The target is a ParB/Sulfiredoxin domain-containing protein from Kitasatospora, possibly one domain of a longer chain.

Target sequence: MTIGMITLSEVLDFRAGDADAYDRCSGCGKLARIRVASNSVWCCGSRAYARISTVRDVLEIKRDDSHYADLMDSIRHHGIGLPILIYGREVHNGHHRIAAAFDLGLEEIPWTNDSSIGWEEDWPDDSVLDCGA

Starting binder, a 67-residue minibinder: SKKKYGELLAAFYKERPGYDANFDVRQLSPKNYVATATLTNPEEERPVLVYFRPEGDELYVLKIKYQ

The two are predicted to dock like this:
């Protein structure tokens, strides 16, 4: 089990573990979620896209999450208690915390390679929960 | 169908960047699904969970977790 501190300047160049869920729309330049089968993004009518890979690439779309403002408030008042999950220069979880740390001007963020700790979420994730029953 | 969803995801990962995968698909709710596989190529094996919502003939990717 490892819990330590890593600088934001280092981690921003790591591979984002969820990057495969997004592409950058060539029409408007924004990230959008991928639609499998069409290999396109639903954004401004464009089907052209550019692949992304790094933590730096995904920060913009993490800021669009409806819970982001609450996360910023929590970190401003309490700091970051939940370490981000890193394996082999890839961030597997904690991309929202990295975005918030960057926007708050923090220089470092806690990290772990222990999946029993590192998969803790900042808020309930409706995308992975039963939302109709 | 869950078999079709698994085939679409396997085809997706065959193209990006070229993994073989056999997805086991489970329904979590009326609209939400999770697919699990180990993505393999000659260099690596990557266990993955893909959360998605079918919409027409497409799968809207909600979240990807590499284990």
């Amino acid at each position: 089990m490892t819990i330590g501190m890593i600088t934001l300047s280092e981690v921003l160049d790591f591979r984002a573990g969820d990057a495969d869920a997004y592409d950058r729309c060539s029409g408007c330049g924004k990230l959008a979620r991928i639609r499998v089968a069409s290999n396109s993004v639903w954004c401004c009518g464009s089907r052209a896209y550019a692949r992304i890979s790094t933590v730096r690439d995904v920060l913009e779309i993490k800021r669009d999450d409806s819970h982001y403002a609450d996360l910023m408030d929590s970190i401003r008042h309490h700091g970051i208690g939940l370490p981000i999950l890193i394996y082999g220069r890839e961030v597997h979880n904690g991309h929202h915390r990295i975005a918030a740390a960057f926007d708050l001007g923090l220089e470092e963020i806690p990290w772990t390679n222990d999946s029993s700790i590192g998969w803790e979420e900042d808020w309930p994730d409706d995308s992975v929960l039963d939302c109709g029953a | 169908s869950k078999k079709k969803y698994g085939e679409l995801l396997a085809a997706f990962y065959k193209e990006r960047p070229g993994y073989d995968a056999n997805f086991d698909v489970r329904q979590l709710s009326p609209k939400n699904y999770v697919a699990t596989a180990t993505l393999t190529n000659p260099e690596e094996e990557r266990p993955v969970l893909v959360y998605f919502r079918p919409e027409g003939d497409e799968l809207y990717v909600l979240k990807i977790k590499y284990q």

Every structure and every binding outcome below was computed, not measured; the effects are plausible, but they remain predictions.

Checked Y60L in silico; it looked like a binder upgrade, by a plain predicted margin. Position 60 is in the binder's strand 4. Y60 had rested against the target's R33 and R35, and L60 rested against the same two arginines. Next door, the binder's V61 picked up contact with the target's I34. The local contacts hardly changed, so they explain little; a compact, purely hydrophobic side chain may simply suit this spot better than one carrying a hydroxyl. Y60L was carried forward into the parent sequence.

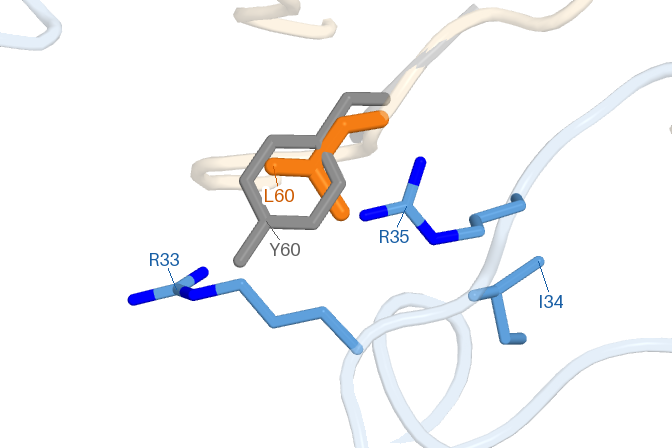
Close-up of Y60L, with the old side chain in gray, the new one in orange and the target's R33, I34 and R35 in blue. The close-ups each come from a single predicted structure, whose polar contacts are dashed; the description keeps to bonds found in a majority of the models.

Flag on R16I + Y51S: possible affinity loss, and a large one in the prediction. R16 is in the binder's helix 1, where it formed a salt bridge with the target's D23 and lay against Y49 and R51. I16 kept only a faint touch on R51. In strand 3, Y51 had covered the target's V128, while S51 made only slight contact with S127 and V128. The likely reason is that isoleucine has no charge with which to answer D23, though the shrunken side chain at 51 may share the blame and the pair can't be separated. The parent sequence stayed as it was.

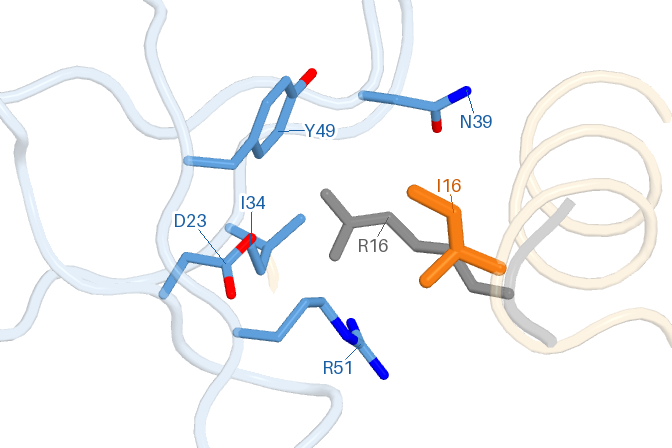
Close-up of R16I beside the target's D23, I34, N39, Y49 and R51.

So, the L8K + E55Y + Q67S candidate versus the parent sequence: the variant was predicted to bind far weaker. In helix 1, L8 had sat on the target's A37; K8 only grazed V36. In strand 3, E55 had held the target's R35 in a salt bridge, whereas the side chain of Y55 hydrogen-bonded to the backbone of L129. Q67, at the loop end of the binder, touched H92 and W119 lightly both before and after its change to serine. Putting a charged lysine where a greasy leucine met an alanine is a probable cost, but three edits came together and none can be blamed alone. None was kept.

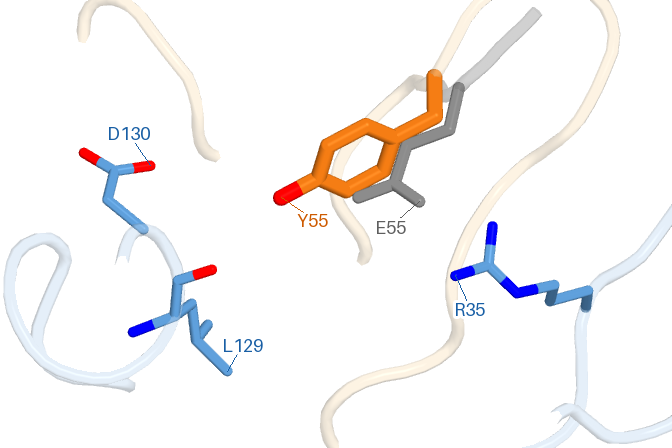
Close-up of E55Y with the target's R35, L129 and D130.

Carrying E58Y + L59I + L62S, the binder was, in relation to the parent sequence, badly impaired in predicted binding. All three positions are in strand 4. E58 had paired with the target's R35 and hydrogen-bonded to S38; Y58 still lay against R35 but had lost both polar links. I59 kept leucine's contacts with V36, including the backbone pairing. S62 lost the backbone hydrogen bond to R33 that L62 had made. Tyrosine carries no negative charge to offer R35, which may account for part of the drop, but the trio leaves the shares unknown. The parent sequence was retained.

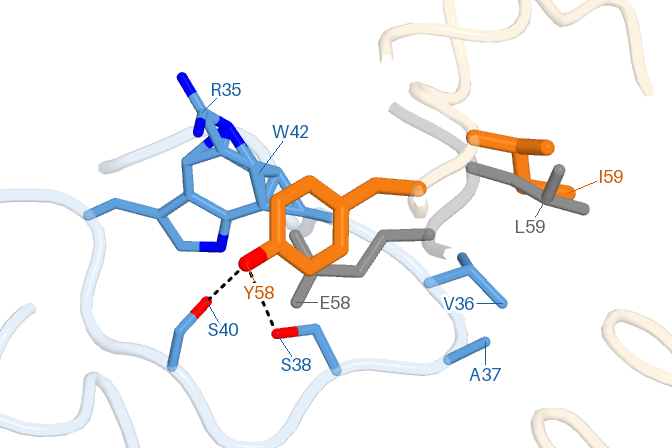
Close-up of E58Y and L59I with the target's R35, V36, A37, S38, S40 and W42.

K63F likely made the binder, relative to the parent sequence, a looser one, according to the model. K63 is in strand 4, and its positive charge had bridged to two acids on the target, E121 and D125. F63 merely brushed P124. Backbone hydrogen bonds from V61 to R33 and from Y66 to H92 also disappeared. Phenylalanine is neutral, so the simplest inference is that two acidic partners were left unanswered. The edit was dropped.

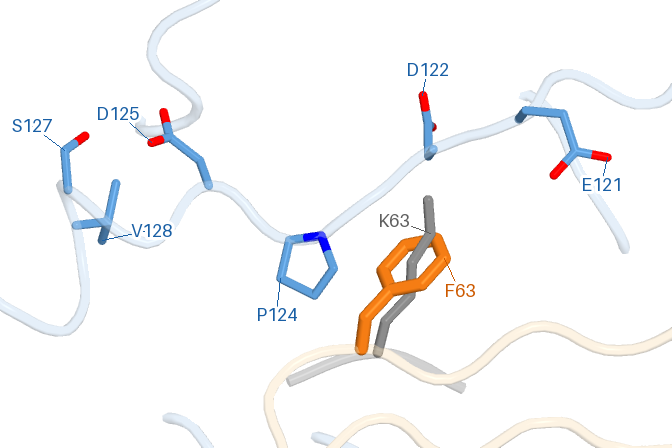
Close-up of K63F with the target's E121, D122, P124, D125, S127 and V128.

Checked Y51L in silico; it looked like a binder downgrade, of plain predicted size. Residue 51, in strand 3, met the target's V128 as tyrosine and still did as leucine. The changes showed up elsewhere: the modelled pose shifted, and with it went L8's contact with A37, E58's contact with S38 and K63's salt bridge with E121. The loss therefore seems to come from the altered docking rather than from the contact at 51 itself, and why the swap moved the binder isn't clear from the contacts. The parent sequence kept its tyrosine.

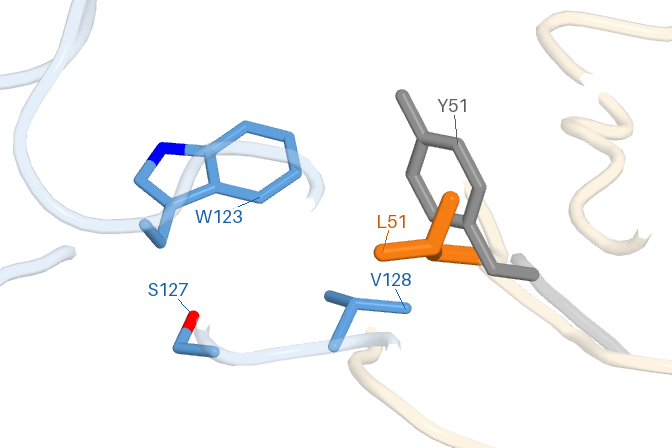
Close-up of Y51L with the target's W123, S127 and V128.

Flag on R16Y + E58G + Y66S: possible affinity loss, predicted to be large. Before the edits, R16 in helix 1 bridged to the target's D23, E58 in strand 4 held R35 and S38, and Y66, near the end of strand 4, lay on G17 and hydrogen-bonded to D20. The model gave no dependable placement for this candidate, so its new contacts can't be read. The edits removed two charged side chains and one large aromatic, which probably stripped away much of what anchored the binder, though no single edit can be singled out. The parent sequence stood.

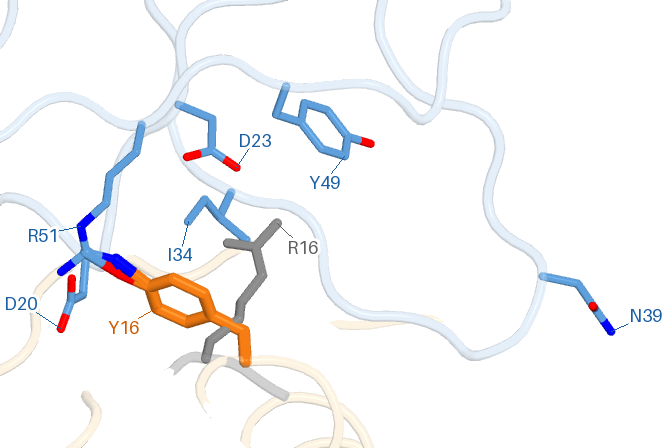
Close-up of R16Y with the target's D20, D23, I34, N39, Y49 and R51.

So, the E55V + L59R + L60Y candidate versus the parent sequence: the variant was predicted to bind far weaker. E55 in strand 3 had a salt bridge with the target's R35; L59 and L60 in strand 4 covered V36 and the R33/R35 pair respectively. Once more the docked position was too uncertain for the new contacts to be trusted. One reasonable suspicion is R59, since it would set a charge where leucine had met a valine, but L60Y also undid an edit already in the parent, and the three effects are tangled. Nothing was carried forward.

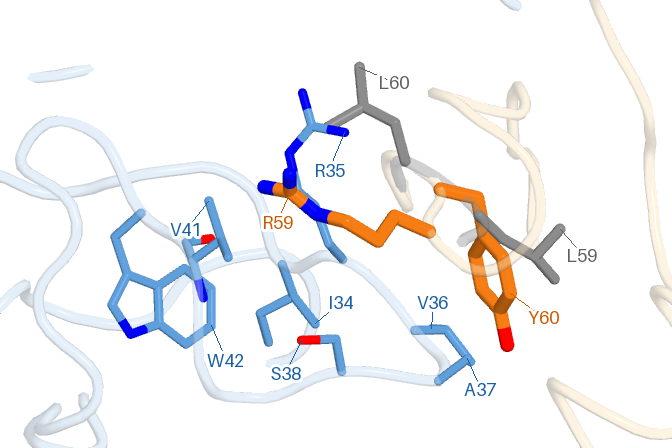
Close-up of L59R and L60Y, laid onto the earlier design's pose, with the target's I34, R35, V36, A37, S38, V41 and W42.

Carrying L59V, the binder was, in relation to the parent sequence, impaired in predicted binding. This edit tested position 59 alone. V59 kept the strand-to-strand backbone hydrogen bonding with the target's V36, but its side chain no longer pressed against that residue as L59 had. Nearby, L8 lost A37, while E58 exchanged its links to S38 for contact with A37 and a hydrogen bond to S40. Valine is shorter than leucine, and that missing reach probably explains the poorer fit. L59 stayed.

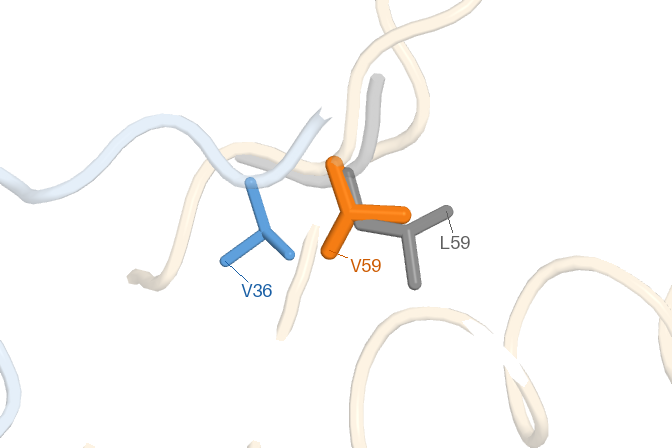
Close-up of L59V with the target's V36.

L60Q likely made the binder, relative to the parent sequence, a much looser one in the prediction. L60, in the middle of strand 4, had covered the target's R33 and R35; Q60 kept R33 only. V61 beside it lost its contact with I34. Glutamine is similar in length to leucine but polar, so the inference is that this position pays for hydrophobic character, and Q60 formed no hydrogen bond that might have made up for it. The parent sequence kept L60.

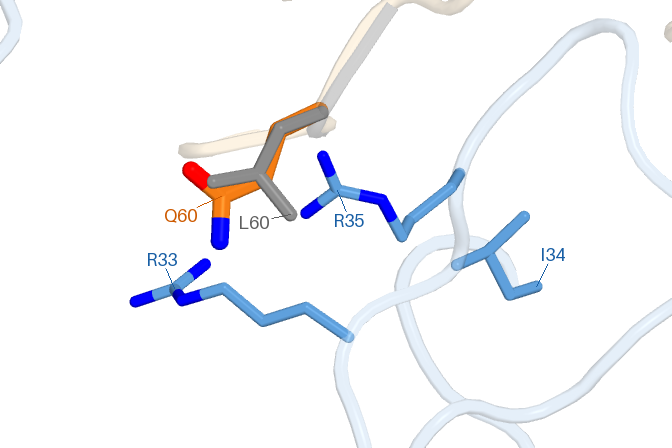
Close-up of L60Q with the target's R33, I34 and R35.

Checked K65R in silico; it looked like a wash, with predicted binding about the same. Residue 65 lies toward the end of strand 4. Lysine there had rested on the target's W119 and bridged to E121, and arginine did both as well. The two side chains are long and positively charged, which is probably why the swap made no difference. The edit was not adopted, and K65 remained in the parent sequence.

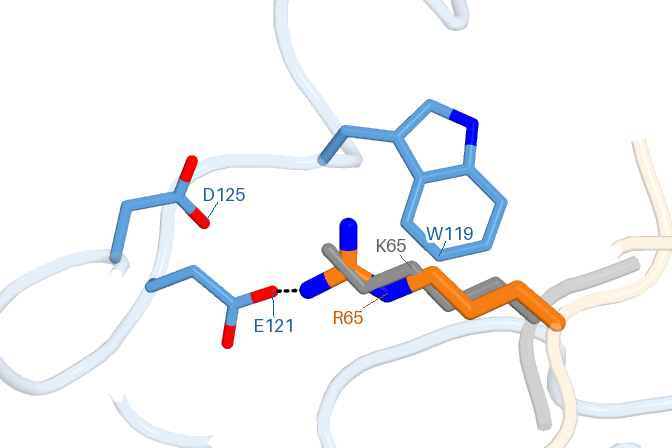
Close-up of K65R with the target's W119, E121 and D125.

Flag on F12I: possible affinity loss, plain in size as modelled. F12 is on helix 1 and had spanned two hydrophobic target residues, I34 and V36. I12 reached only V36. No other contact was seen to change, which makes this an unusually clean comparison: isoleucine is hydrophobic too, but smaller and without a ring, so it likely covers less of the patch. F12 was kept.

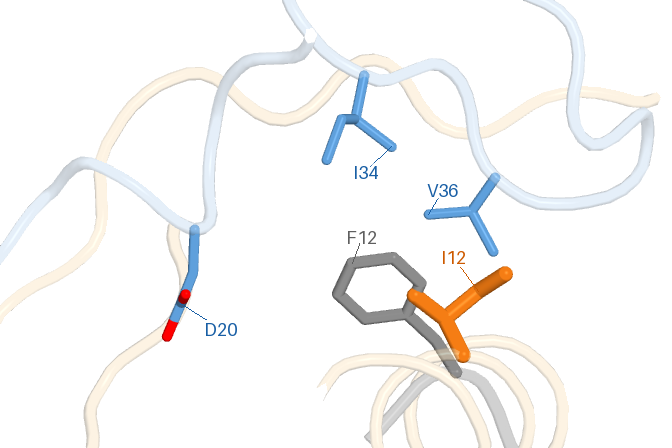
Close-up of F12I with the target's D20, I34 and V36.

So, the Y51W + L59N + L62F candidate versus the parent sequence: the variant was predicted to bind far weaker. In the parent, Y51 of strand 3 touched the target's V128, L59 of strand 4 covered V36, and L62 touched S127 while its backbone hydrogen-bonded to R33. The variant's docking was not modelled reliably, so no new contacts can be claimed. Polar asparagine in place of leucine at 59 is a plausible weak point, but the two aromatic swaps arrived with it. The parent sequence went on unchanged.

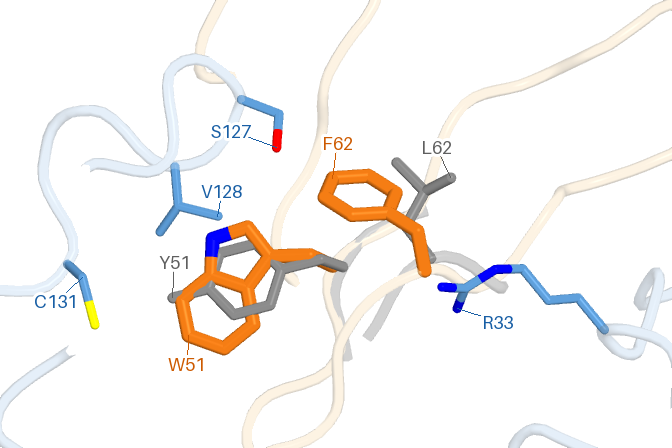
Close-up of L62F and Y51W with the target's R33, S127, V128 and C131.

Carrying P17D + V61I + L62Y, the binder was, in relation to the parent sequence, improved in predicted binding. P17, in helix 1, had no steady contact with the target; D17 formed a salt bridge with R51, despite sitting near the like-charged D20. In strand 4, I61 kept A21 and the backbone hydrogen bond to R33, and traded I34 for V36. Y62 made only light contact with R33 and S127. The new salt bridge is an attractive explanation, but the three edits can't be told apart here. All three entered the parent sequence.

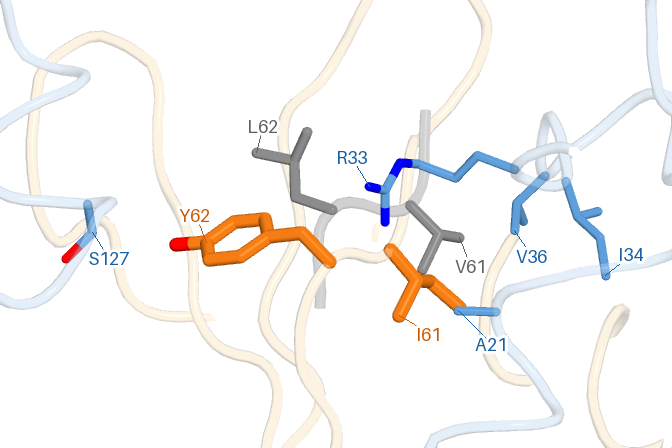
Close-up of V61I and L62Y with the target's A21, R33, I34, V36 and S127.

K63E likely made the binder, relative to the parent sequence, a looser one, by prediction. K63 in strand 4 had been paired with the target's E121. E63 faced the same residue with the same sign of charge, so attraction probably became repulsion. The binder's N32 also lost its contacts with S127, and S29 lost C131, while E58 gained contact with S38. Lysine remained at 63.

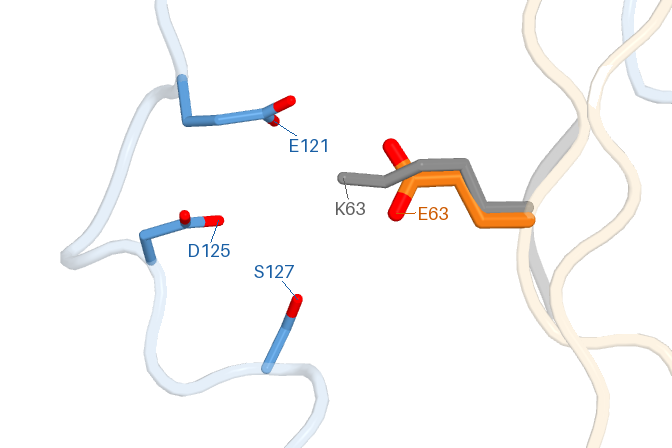
Close-up of K63E with the target's E121, D125 and S127.

Checked I61V + K65R in silico; it looked like a binder downgrade, of plain predicted size. V61 still touched the target's A21 and kept its backbone hydrogen bond to R33, but no longer met V36. R65 lay on W119 just as K65 had. Further off, E55 lost its salt bridge with R35 and N32 its contacts with S127, while R16 gained N39. Valine's smaller bulk at 61 may be the cause, though the pair was tested together. Neither edit was kept.

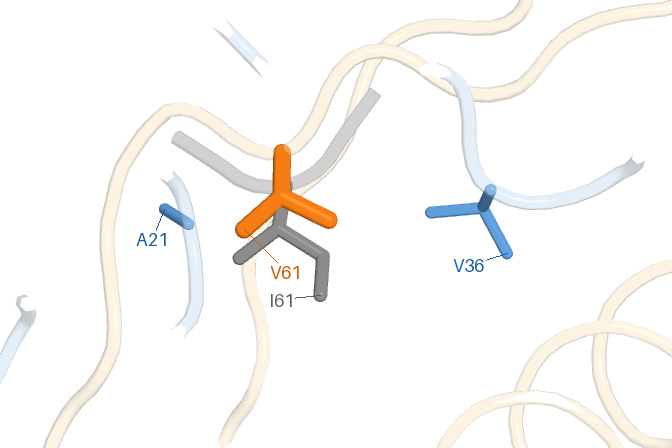
Close-up of I61V with the target's A21 and V36.

Flag on E15R + T36S: possible affinity gain, plain in the prediction. E15, on helix 1, had hydrogen-bonded to the target's N39; R15 lay against N39 without that bond. Position 36, in strand 2, had no steady contact with the target as threonine or as serine. Elsewhere, the side chain of E58 gained hydrogen bonds to the backbone of V36 and A37, and L9 gained V36, while N32 lost S127. Those gains may underlie the improvement, but the contacts don't show which edit brought them about. Both were carried forward into the parent sequence.

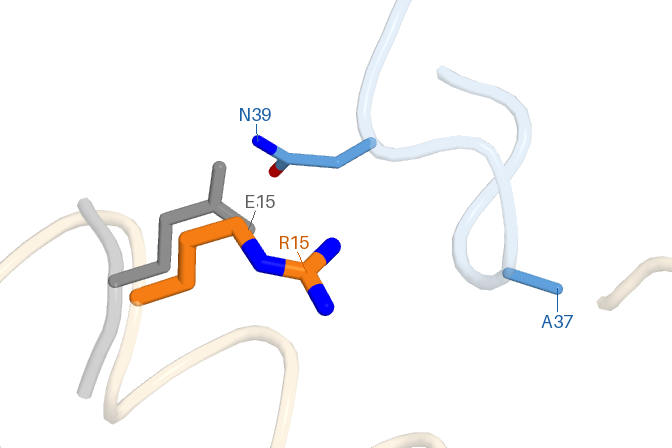
Close-up of E15R with the target's A37 and N39.

So, the I61V variant versus the parent sequence: the variant was predicted to bind far weaker. Here the strand 4 edit stood alone. V61 held on to A21 and the backbone hydrogen bond to R33, but lost V36, and the neighboring L60 lost R33. R15 and Y66 gained hydrogen bonds, to the backbone of V36 and to D20, which evidently didn't compensate in the model. Isoleucine's extra bulk seems to be what reaches V36. I61 stayed.

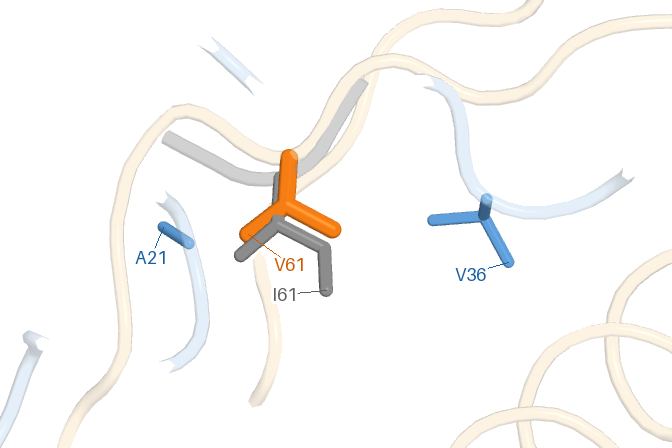
Close-up of I61V with the target's A21 and V36.

The best design overall was therefore the parent sequence as it stood after E15R + T36S, which also carries Y60L, P17D, V61I and L62Y. It was predicted to bind far better than the starting binder.

Final binder: SKKKYGELLAAFYKRRDGYDANFDVRQLSPKNYVASATLTNPEEERPVLVYFRPEGDELLIYKIKYQ

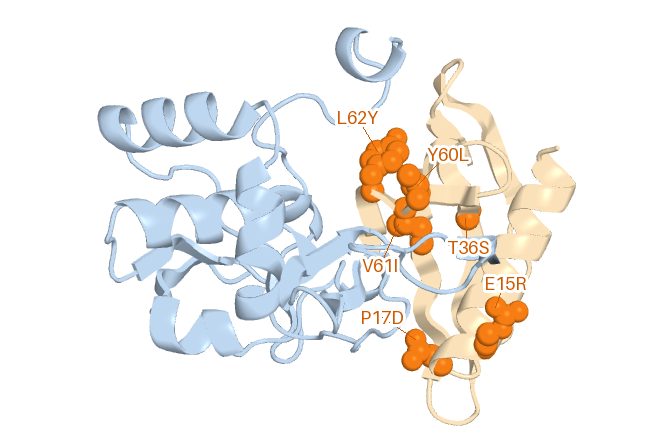
The whole final complex, with the target in pale blue, the binder in pale orange and the side chains that differ from the start as orange spheres.

What this target wants, as far as the predictions go, is a greasy strand edge flanked by well-placed charges. The binder's strand 4 carries most of the interface. Position 59 favors leucine against the target's V36: valine alone was worse, and the candidates with isoleucine, arginine or asparagine there all fell far behind, though always in company. Position 60 favors leucine over tyrosine and clearly over glutamine. Position 61 favors isoleucine over valine, most directly shown by the single reversal. On helix 1, position 12 favors the broad ring of phenylalanine over isoleucine, across I34 and V36.

The charges should oppose those of the target. Position 63 favors lysine facing E121 and D125, and both a neutral ring and a negative charge were worse there. Position 65 accepts lysine or arginine equally well. R16, opposite D23, and E58, opposite R35 and S38, look worth keeping, but they were only ever changed alongside other residues, so that advice is less certain. The same doubt covers L8, E55 and Y66. At 51, tyrosine was favored over leucine, for reasons the contacts leave open.

The gains that came with D17, Y62, R15 and S36 belong to groups of edits, and their separate worth is unknown. What the predictions advise against is trimming or polarizing the hydrophobic residues at 12, 59, 60 and 61, and removing or reversing the positive charge at 63.